# Reviewing a minibinder for a Sphingomonas UDP-glucose/GDP-mannose dehydrogenase family protein

The site on this UDP-glucose/GDP-mannose dehydrogenase family protein from Sphingomonas posed a problem of mixed chemistry. Nonpolar side chains lay among charged groups and exposed loop backbone, and covering such a surface costs energy wherever a polar group loses water without gaining a partner.

Target sequence: MNDGMAKWVAKDVHDWHKTGAGRILVLGLAFKQDVPDLRNSKIADLIAAFRNLGHQVDVHDPIVSPAEALREHGLEMILAPSDTYDLIVLAVPHRELLREFGRFAKLLATGGSIVDLKNALATSGQTPAGVKLWTM

Starting minibinder, 86 residues: MTEYEALRELLRDLQEWLREQGYKRRDARRIANRALVAKEEGIEFGEEERREIRERLGFSDELIEALARFADEEFERFLEWRRRRR

Folding the sequences together gives this model.
């Protein structure tokens, strides 16, 4: 995902969801699945794009150093998300995130939607029933 | 119990302890999250770290002082409180 694509994805998701600005949980900040490297990650651009549209965005990545997230991207990492979210974005589908996805899905508000950037939920047989799904 | 579930329970208990100290729910969450990040990463709240979280994360001065006091002076009290709650 390049810089221009991050803005287009954020806008398309925002318009598709149709409920205006809300709370978003972004799962995954690393550059690559299962690698704890934040350099060149474009997920930070996606997060900024959602925030520019008025969303409150929390970020969780269980394999990435919170200190590095702050240093490299100015992002506060949430260690254990516990809020209710209007959108949950599976941005980087680390194995640990997929293993725990059912727990994250329970954080969806009524009418909340899931964004699966890499179509990882279908590939792993975890597509949630009865929830709107956006994928690229 | 998984490592993630243990972390969630610790964060929940810490937020409860902070709420008992009078912090609002959102502030308690931010303090708890940041304090445990600092503990796991070995971060101390000297002037450079305080400036960074104020400028980059938007923490108010009052919240920074609460965070630093917790990290420097109150973490062991929290752990003792937590142990007593069996």
């Amino acid at each position: 995902m390049n810089d221009g694509m991050a803005k287009w994805v954020a806008k398309d998701v925002h318009d598709w969801h149709k409920t205006g600005a809300g709370r978003i949980l972004v799962l995954g900040l690393a550059f690559k699945q299962d690698v704890p490297d934040l350099r060149n990650s474009k997920i930070a651009d996606l997060i900024a794009a959602f925030r520019n549209l008025g969303h409150q965005v929390d970020v969780h990545d269980p394999i990435v150093s919170p200190a590095e997230a702050l240093r490299e991207h100015g992002l506060e990492m949430i260690l254990a998300p516990s809020d209710t979210y209007d959108l949950i974005v599976l941005a980087v589908p680390h194995r640990e995130l997929l293993r725990e996805f059912g727990r994250f899905a329970k954080l969806l508000a009524t009418g909340g939607s899931i964004v699966d950037l890499k179509n990882a939920l279908a590939t792993s047989g975890q597509t949630p029933a009865g929830v709107k799904l956006w994928t690229m | 119990m998984t490592e993630y579930e243990a972390l969630r329970e610790l964060l929940r208990d810490l937020q409860e302890w902070l709420r008992e100290q009078g912090y609002k729910r959102r502030d308690a969450r931010r303090i708890a999250n940041r304090a445990l990040v600092a503990k796991e990463e070995g971060i101390e709240f000297g002037e450079e770290e305080r400036r960074e979280i104020r400028e980059r994360l938007g923490f108010s001065d009052e919240l920074i002082e609460a965070l630093a006091r917790f990290a420097d002076e109150e973490f062991e009290r929290f752990l003792e409180w937590r142990r007593r709650r069996r």

Every substitution was made in the binder, and each design was built on and compared with the current lead, the best design up to that point. All structures, gains, losses and neutral effects described here were computed rather than measured.

## p.Leu57Tyr and p.Phe59Trp

The takeaway for p.Leu57Tyr with p.Phe59Trp was that predicted binding deteriorated. Both side chains grew, at position 57 in helix 3 and position 59 in a loop. Neither this design nor the starting binder could be placed reliably on the target, so contacts offered no explanation.

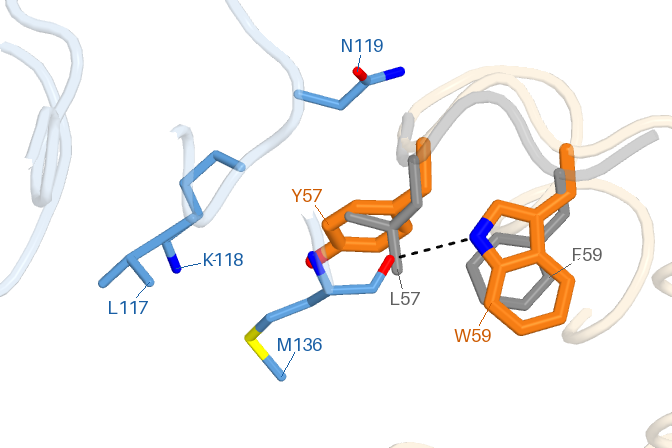
Close-up of p.Leu57Tyr and p.Phe59Trp, with the old binder laid onto the new pose, old side chains in gray, new ones in orange, and target Leu117, Lys118, Asn119 and Met136 in blue. These views use one predicted model apiece and draw its polar contacts as dashes; only those that persist from model to model count as bonds in the text.

## p.Arg26Lys and p.Leu57Tyr

Carrying p.Arg26Lys and p.Leu57Tyr, the binder was predicted to bind less well than the start. The first substitution kept a positive charge in helix 2, and the second put a phenol ring in helix 3. The binding mode remained uncertain, as did the cause.

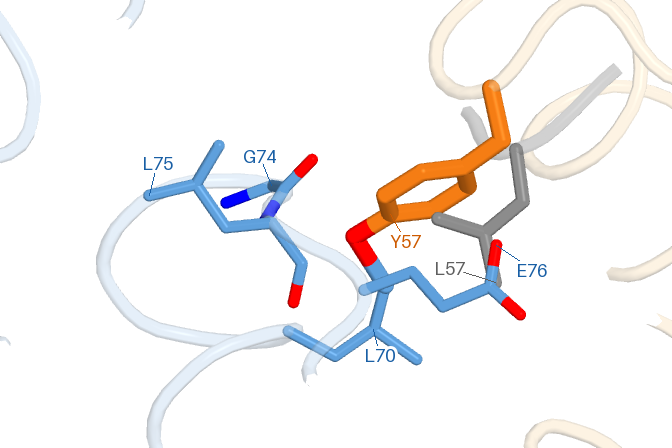
Close-up of p.Leu57Tyr with target Leu70, Gly74, Leu75 and Glu76.

## p.Arg29Asn and p.Val37Leu

The p.Arg29Asn and p.Val37Leu variant showed poorer predicted binding. Helix 2 lost a charge and gained a longer aliphatic side chain, but no dependable interface emerged to show which mattered.

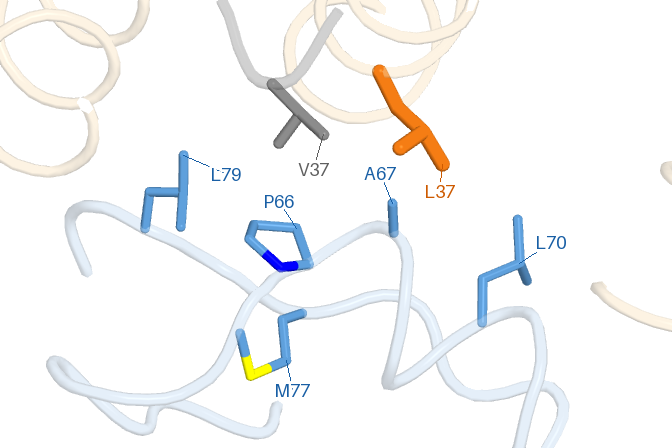
Close-up of p.Val37Leu with target Pro66, Leu70, Met77 and Leu79.

## p.Arg8Lys and p.Leu57Lys

For p.Arg8Lys with p.Leu57Lys, the upshot was a decline in computed binding. Helix 1 kept its charge, while helix 3 exchanged a hydrophobic side chain for a charged one. Again, the placement was too uncertain to interpret.

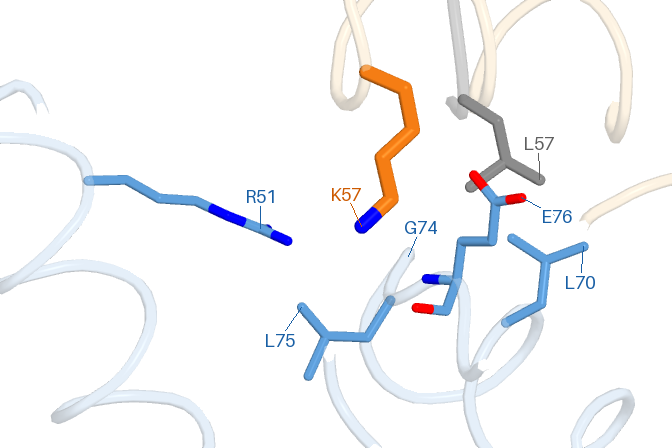
Close-up of p.Leu57Lys with target Arg51, Leu70, Gly74 and Glu76.

## p.Tyr4Leu

With p.Tyr4Leu, the binder was impaired in predicted binding. Helix 1 gave up an aromatic ring and its hydroxyl, with no trustworthy contacts before or after to explain the effect. The starting binder remained the current lead.

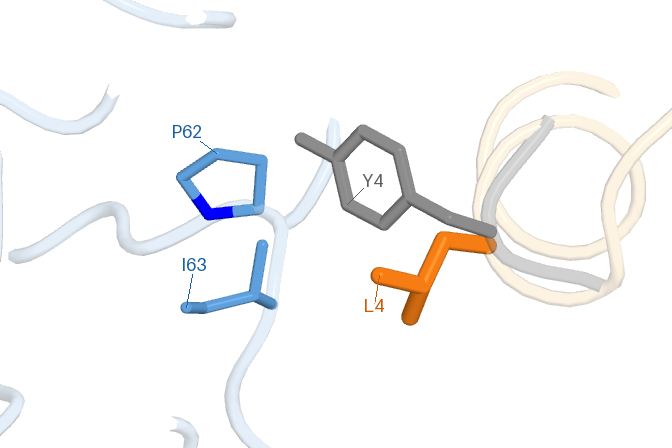
Close-up of p.Tyr4Leu with target Pro62 and Ile63, the old binder laid onto the new pose.

## p.Val37Ile

The p.Val37Ile variant showed better predicted binding and became the current lead. For the first time the binder took up a well-defined position, with Ile37 in helix 2 resting against target Pro66 and Leu79.

Isoleucine keeps valine's beta branch and adds one carbon, which plausibly filled the space between these nonpolar residues. Leucine had not helped earlier, but it had come with p.Arg29Asn, so a preference between the two isomers was not established.

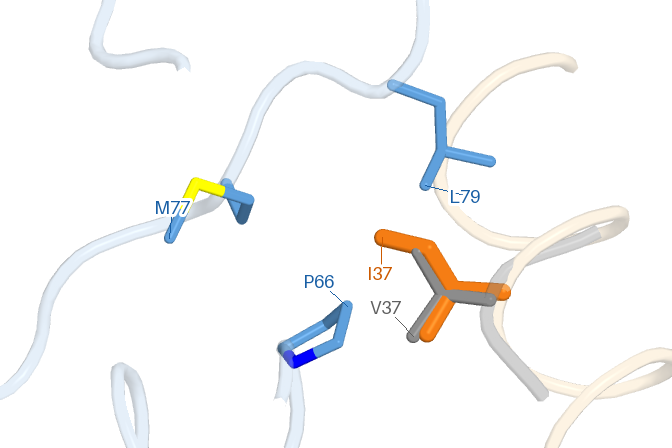
Close-up of p.Val37Ile with target Pro66, Met77 and Leu79.

## p.Tyr4Leu and p.Arg34Trp

The takeaway for p.Tyr4Leu with p.Arg34Trp was that predicted binding improved, and both were carried forward. In helix 2, Arg34 had only grazed target Leu70 and Glu76, whereas Trp34 lay against both and hydrogen-bonded to the glutamate. An indole suits such a mixed patch because it offers a broad nonpolar face and an NH donor.

Binder Leu4 kept the tyrosine's contacts with target Ala80 and Phe104 and added target Glu100. Hydrogen bonds also appeared from binder Arg8 to the backbone of target Pro81, and between binder Glu41 and target Ser65. Tryptophan seemed the likelier contributor, although p.Tyr4Leu had been tested alone only before the binder had a settled position.

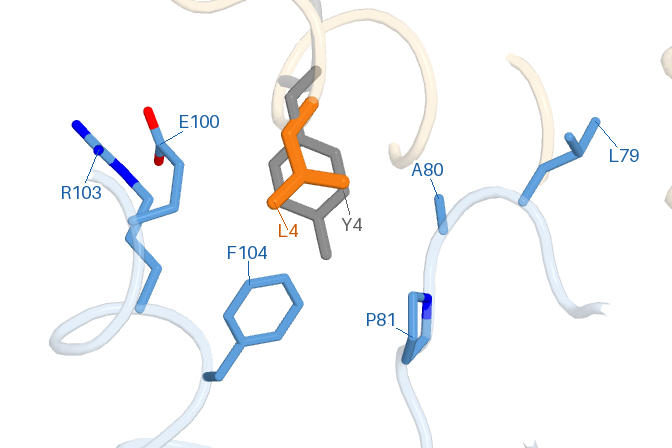
Close-up of p.Tyr4Leu with target Ala80, Glu100, Arg103 and Phe104.

## p.Leu4Asn

Carrying p.Leu4Asn, the binder was essentially unchanged in predicted binding, and the current lead kept Leu4. Asparagine gave up target Ala80 and Phe104 but hydrogen-bonded to target Glu100. Binder Arg8 gained a salt bridge to that glutamate while approaching the like-charged target Arg103, which lost its salt bridge to binder Glu5. The gains and losses may have roughly cancelled.

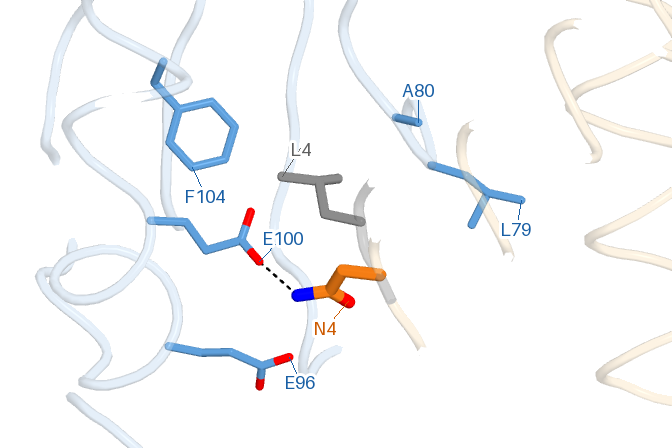
Close-up of p.Leu4Asn with target Ala80, Glu96, Glu100 and Phe104.

## p.Glu41Gln and p.Leu57Lys

The p.Glu41Gln and p.Leu57Lys variant showed far poorer predicted binding and was discarded. Binder Glu41 in helix 2 had hydrogen-bonded to target Ser65, and binder Leu57 had leaned on target Leu70 and Glu76. Afterwards, no reliable binding mode remained. Placing a charge against target Leu70 may have been costly despite the nearby glutamate, but neutralizing position 41 could also have contributed.

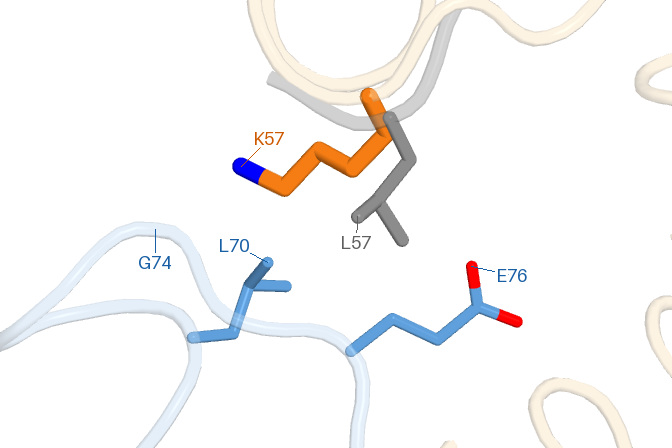
Close-up of p.Leu57Lys with target Leu70, Gly74 and Glu76.

## p.Leu11Trp

For p.Leu11Trp, the result was improved computed binding and a new current lead. In helix 1, Leu11 had reached only target Ala80, while Trp11 spread across target Ile78, Ala80 and Pro81. The larger ring probably helped by covering more of this nonpolar loop. Elsewhere, binder Arg29 gained a salt bridge to target Asp58 and binder Arg8 met target Ser82, though binder Leu7 and Arg56 each lost some packing.

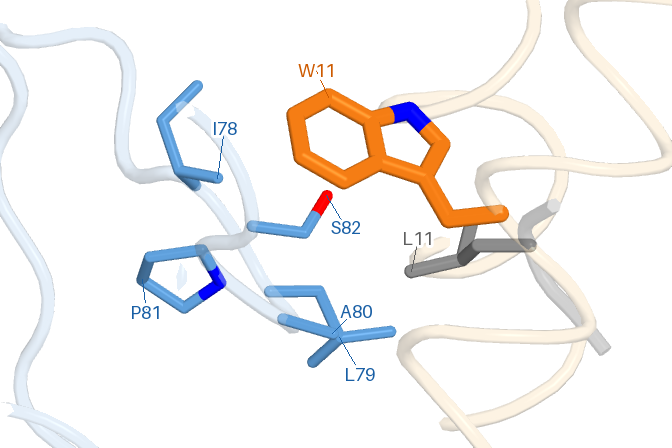
Close-up of p.Leu11Trp with target Ile78, Ala80, Pro81 and Ser82.

## p.Arg8Tyr and p.Arg29Asp

With p.Arg8Tyr and p.Arg29Asp, the binder was severely impaired in predicted binding, so both arginines stayed. Tyr8 still touched target Ala80 and Ser82, but lost target Leu107 and Pro81, including the backbone hydrogen bond. Binder Arg29 had bridged to target Asp58 and Asp83 despite lying near target Arg23. Asp29 held no lasting contact, presumably repelled by the two carboxylates.

Binder Trp11 also slipped off target Ile78 and Pro81. Either substitution could have caused this wider loosening.

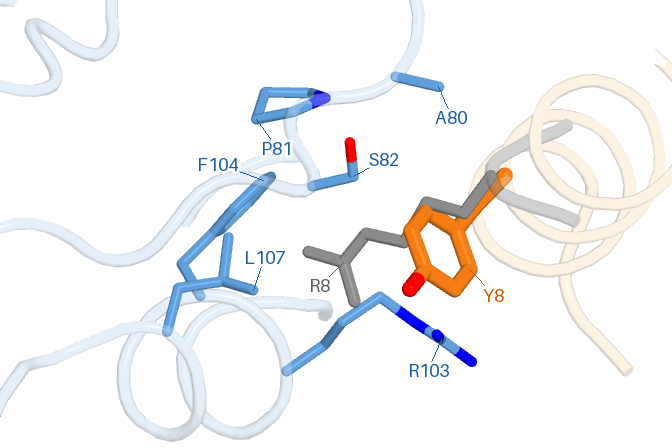
Close-up of p.Arg8Tyr with target Ala80, Pro81, Ser82 and Leu107.

## p.Arg30Lys and p.Glu41Arg

The p.Arg30Lys and p.Glu41Arg variant showed much poorer predicted binding and was set aside. In the current lead, Arg30 of helix 2 paired with target Glu76, while Glu41 hydrogen-bonded to target Ser65 and touched target Pro66. The variant could not be positioned with confidence. Lysine's shorter reach and the bulky charge reversal at position 41 were both plausible causes.

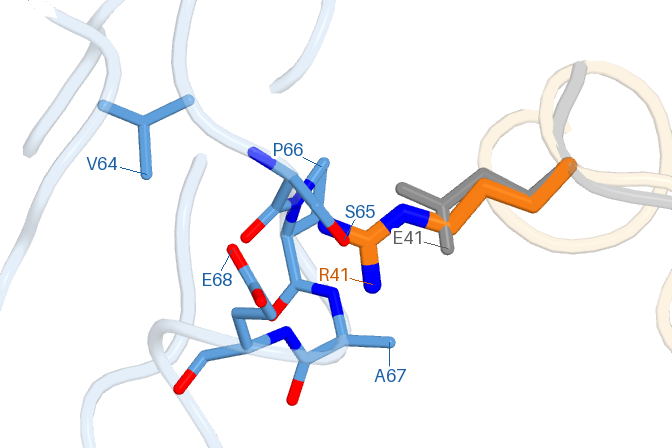
Close-up of p.Glu41Arg with target Ser65, Pro66, Ala67 and Glu68, the variant laid onto the earlier design's pose.

## p.Leu7Asn and p.Glu52Leu

The takeaway for p.Leu7Asn with p.Glu52Leu was that modelled binding improved, and both entered the current lead. In helix 3, Glu52 had scarcely reached target Leu70 and Arg71, but Leu52 settled against both. Leucine can pack with another leucine and with arginine's aliphatic stem, which may have been worth more than a loosely placed opposite charge.

Position 7 in helix 1 stayed at the margin, with Asn7 brushing target Leu79 and Ala80. Binder Leu4 gained target Arg103, and binder Arg56 exchanged a hydrogen bond to the backbone of target Leu70 for contact with target Gly74. The contacts pointed toward Leu52, but no design isolated it.

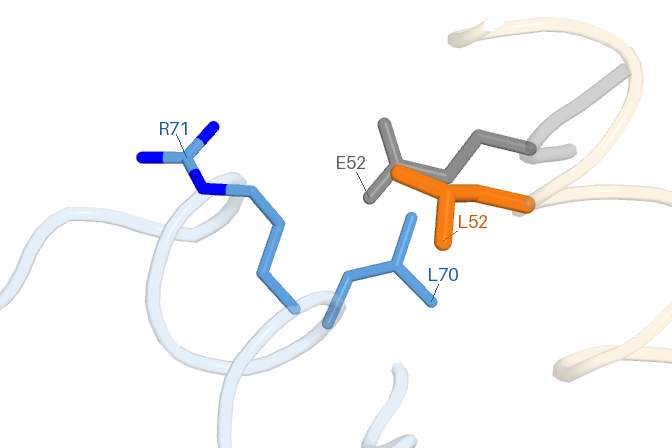
Close-up of p.Glu52Leu with target Leu70 and Arg71.

## p.Arg56Tyr and p.Phe59Arg

Carrying p.Arg56Tyr and p.Phe59Arg, the binder fell far below the current lead in predicted binding, and neither was kept. Arg56 in helix 3 had covered target Leu70 and Gly74, whereas Tyr56 retained only the glycine. Binder Phe59 had lightly touched target Glu76, and Arg59 found no stable partner.

These modest losses, accompanied by some new packing elsewhere, did not explain so large a decline. Phe59 might have supported the binder's own fold, but that remained conjecture.

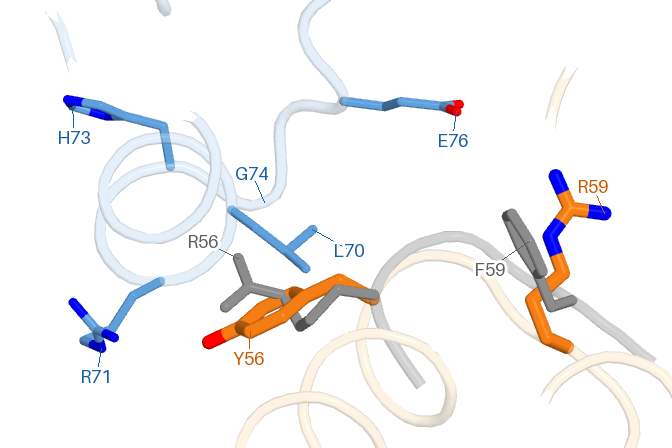
Close-up of p.Arg56Tyr and p.Phe59Arg with target Leu70, Arg71, Gly74 and Glu76.

## p.Glu3Arg and p.Glu49Met

The p.Glu3Arg and p.Glu49Met variant showed better predicted binding and became the current lead. Neither glutamate had held a lasting target contact, nor did Arg3 in helix 1. Met49 in helix 3, however, reached target Ala67, whose methyl group suits a flexible nonpolar partner. Binder Trp34 also gained target Pro66, and binder Glu48 formed a salt bridge with target Arg71. Broader packing was a reasonable explanation, though an indirect effect of Arg3 could not be excluded.

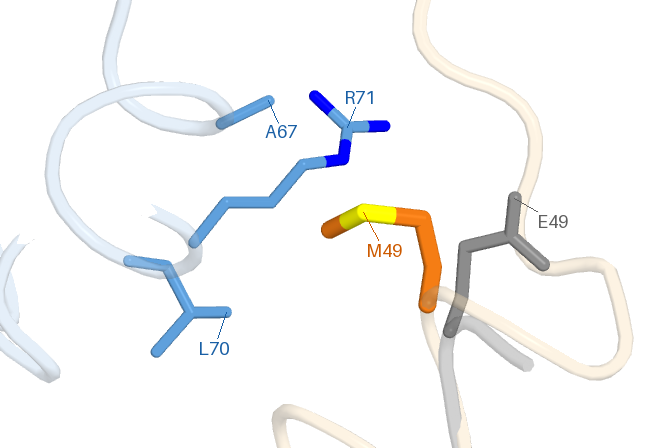
Close-up of p.Glu49Met with target Ala67, Leu70 and Arg71.

## p.Glu48Arg and p.Phe59Met

For p.Glu48Arg with p.Phe59Met, the upshot was weaker predicted binding, and the current lead stood. Position 48 in helix 3 lost its salt bridge to target Arg71, position 59 lost its faint contact with target Glu76, and binder Trp34 left target Pro66. Repulsion between arginines or removal of the phenyl ring could have been responsible.

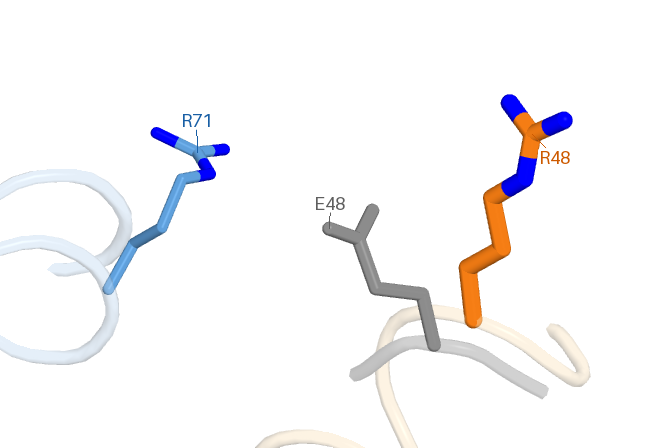
Close-up of p.Glu48Arg with target Arg71.

## p.Glu48Asp

With p.Glu48Asp, the binder was about level with the current lead in predicted binding, and Glu48 was retained. The shorter acid no longer paired with target Arg71, and binder Met49 lost target Ala67. Neither contact therefore appeared essential. This cautioned against attributing the p.Glu48Arg design's decline to the broken bridge alone, or the earlier gain solely to methionine packing.

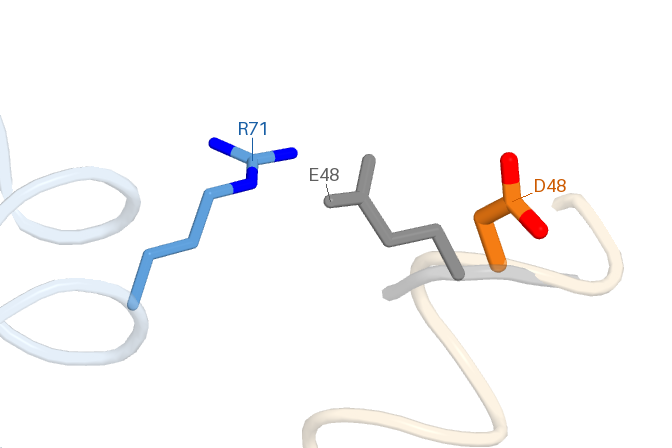
Close-up of p.Glu48Asp with target Arg71.

## p.Asn33Ser and p.Trp34Tyr

The p.Asn33Ser and p.Trp34Tyr variant showed far poorer predicted binding, had no dependable placement, and was dropped. Asn33 in helix 2 had hydrogen-bonded to the backbone of target Met77 and Leu79 while resting on target Ile78. Binder Trp34 had covered target Pro66 and Leu70 and hydrogen-bonded to target Glu76. Serine probably could not span the backbone as an amide could, and tyrosine offered less surface than tryptophan, but their effects were not separated.

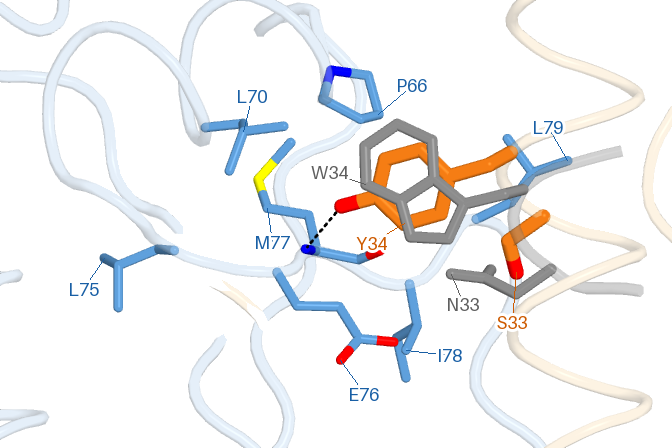
Close-up of p.Asn33Ser and p.Trp34Tyr with target Pro66, Leu70, Glu76, Met77, Ile78 and Leu79.

## The resulting design

The best design overall carried p.Glu3Arg, p.Tyr4Leu, p.Leu7Asn, p.Leu11Trp, p.Arg34Trp, p.Val37Ile, p.Glu49Met and p.Glu52Leu. It had a confidently modelled interface and was predicted to bind far better than the start.

Final sequence: MTRLEANRELWRDLQEWLREQGYKRRDARRIANWALIAKEEGIEFGEEMRRLIRERLGFSDELIEALARFADEEFERFLEWRRRRR

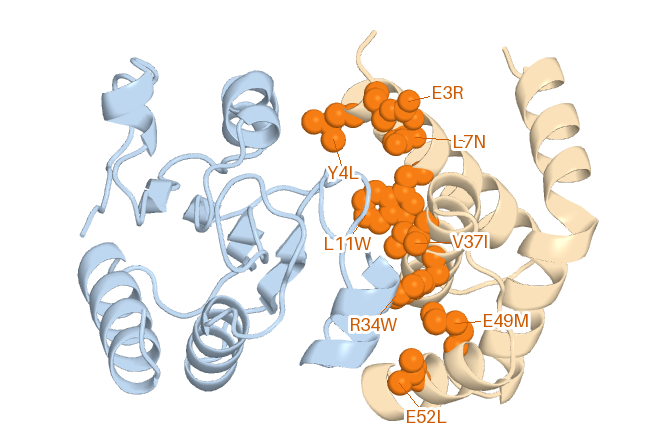
The whole final complex, with the target in pale blue, the binder in pale orange, and side chains that differ from the start as orange spheres.

## What the predictions favored

The predictions favored nonpolar coverage of the target from Pro66 to Pro81. The clearest evidence came from single substitutions, which put binder Ile37 against target Pro66 and Leu79, and binder Trp11 over target Ile78 and Ala80. Paired substitutions supported surrounding target Leu70 with tryptophan at binder position 34, leucines at 52 and 57, and arginine at 56.

Polar partners completed the favored interface. Binder Asn33 and Arg8 engaged exposed backbone, binder Arg29 faced target Asp58 and Asp83, and binder Arg30 paired with target Glu76. There was more freedom at binder position 4, which accepted leucine or asparagine, and at 48, which accepted either acid.

The changes to avoid were inferred from pairs, so each remained individually unproven. The predictions disfavored designs that reversed the charge at binder positions 29, 41 or 48, replaced Arg8 or Arg56 with tyrosine, put lysine or tyrosine at 57, replaced Phe59, or shrank Asn33 and Trp34 together.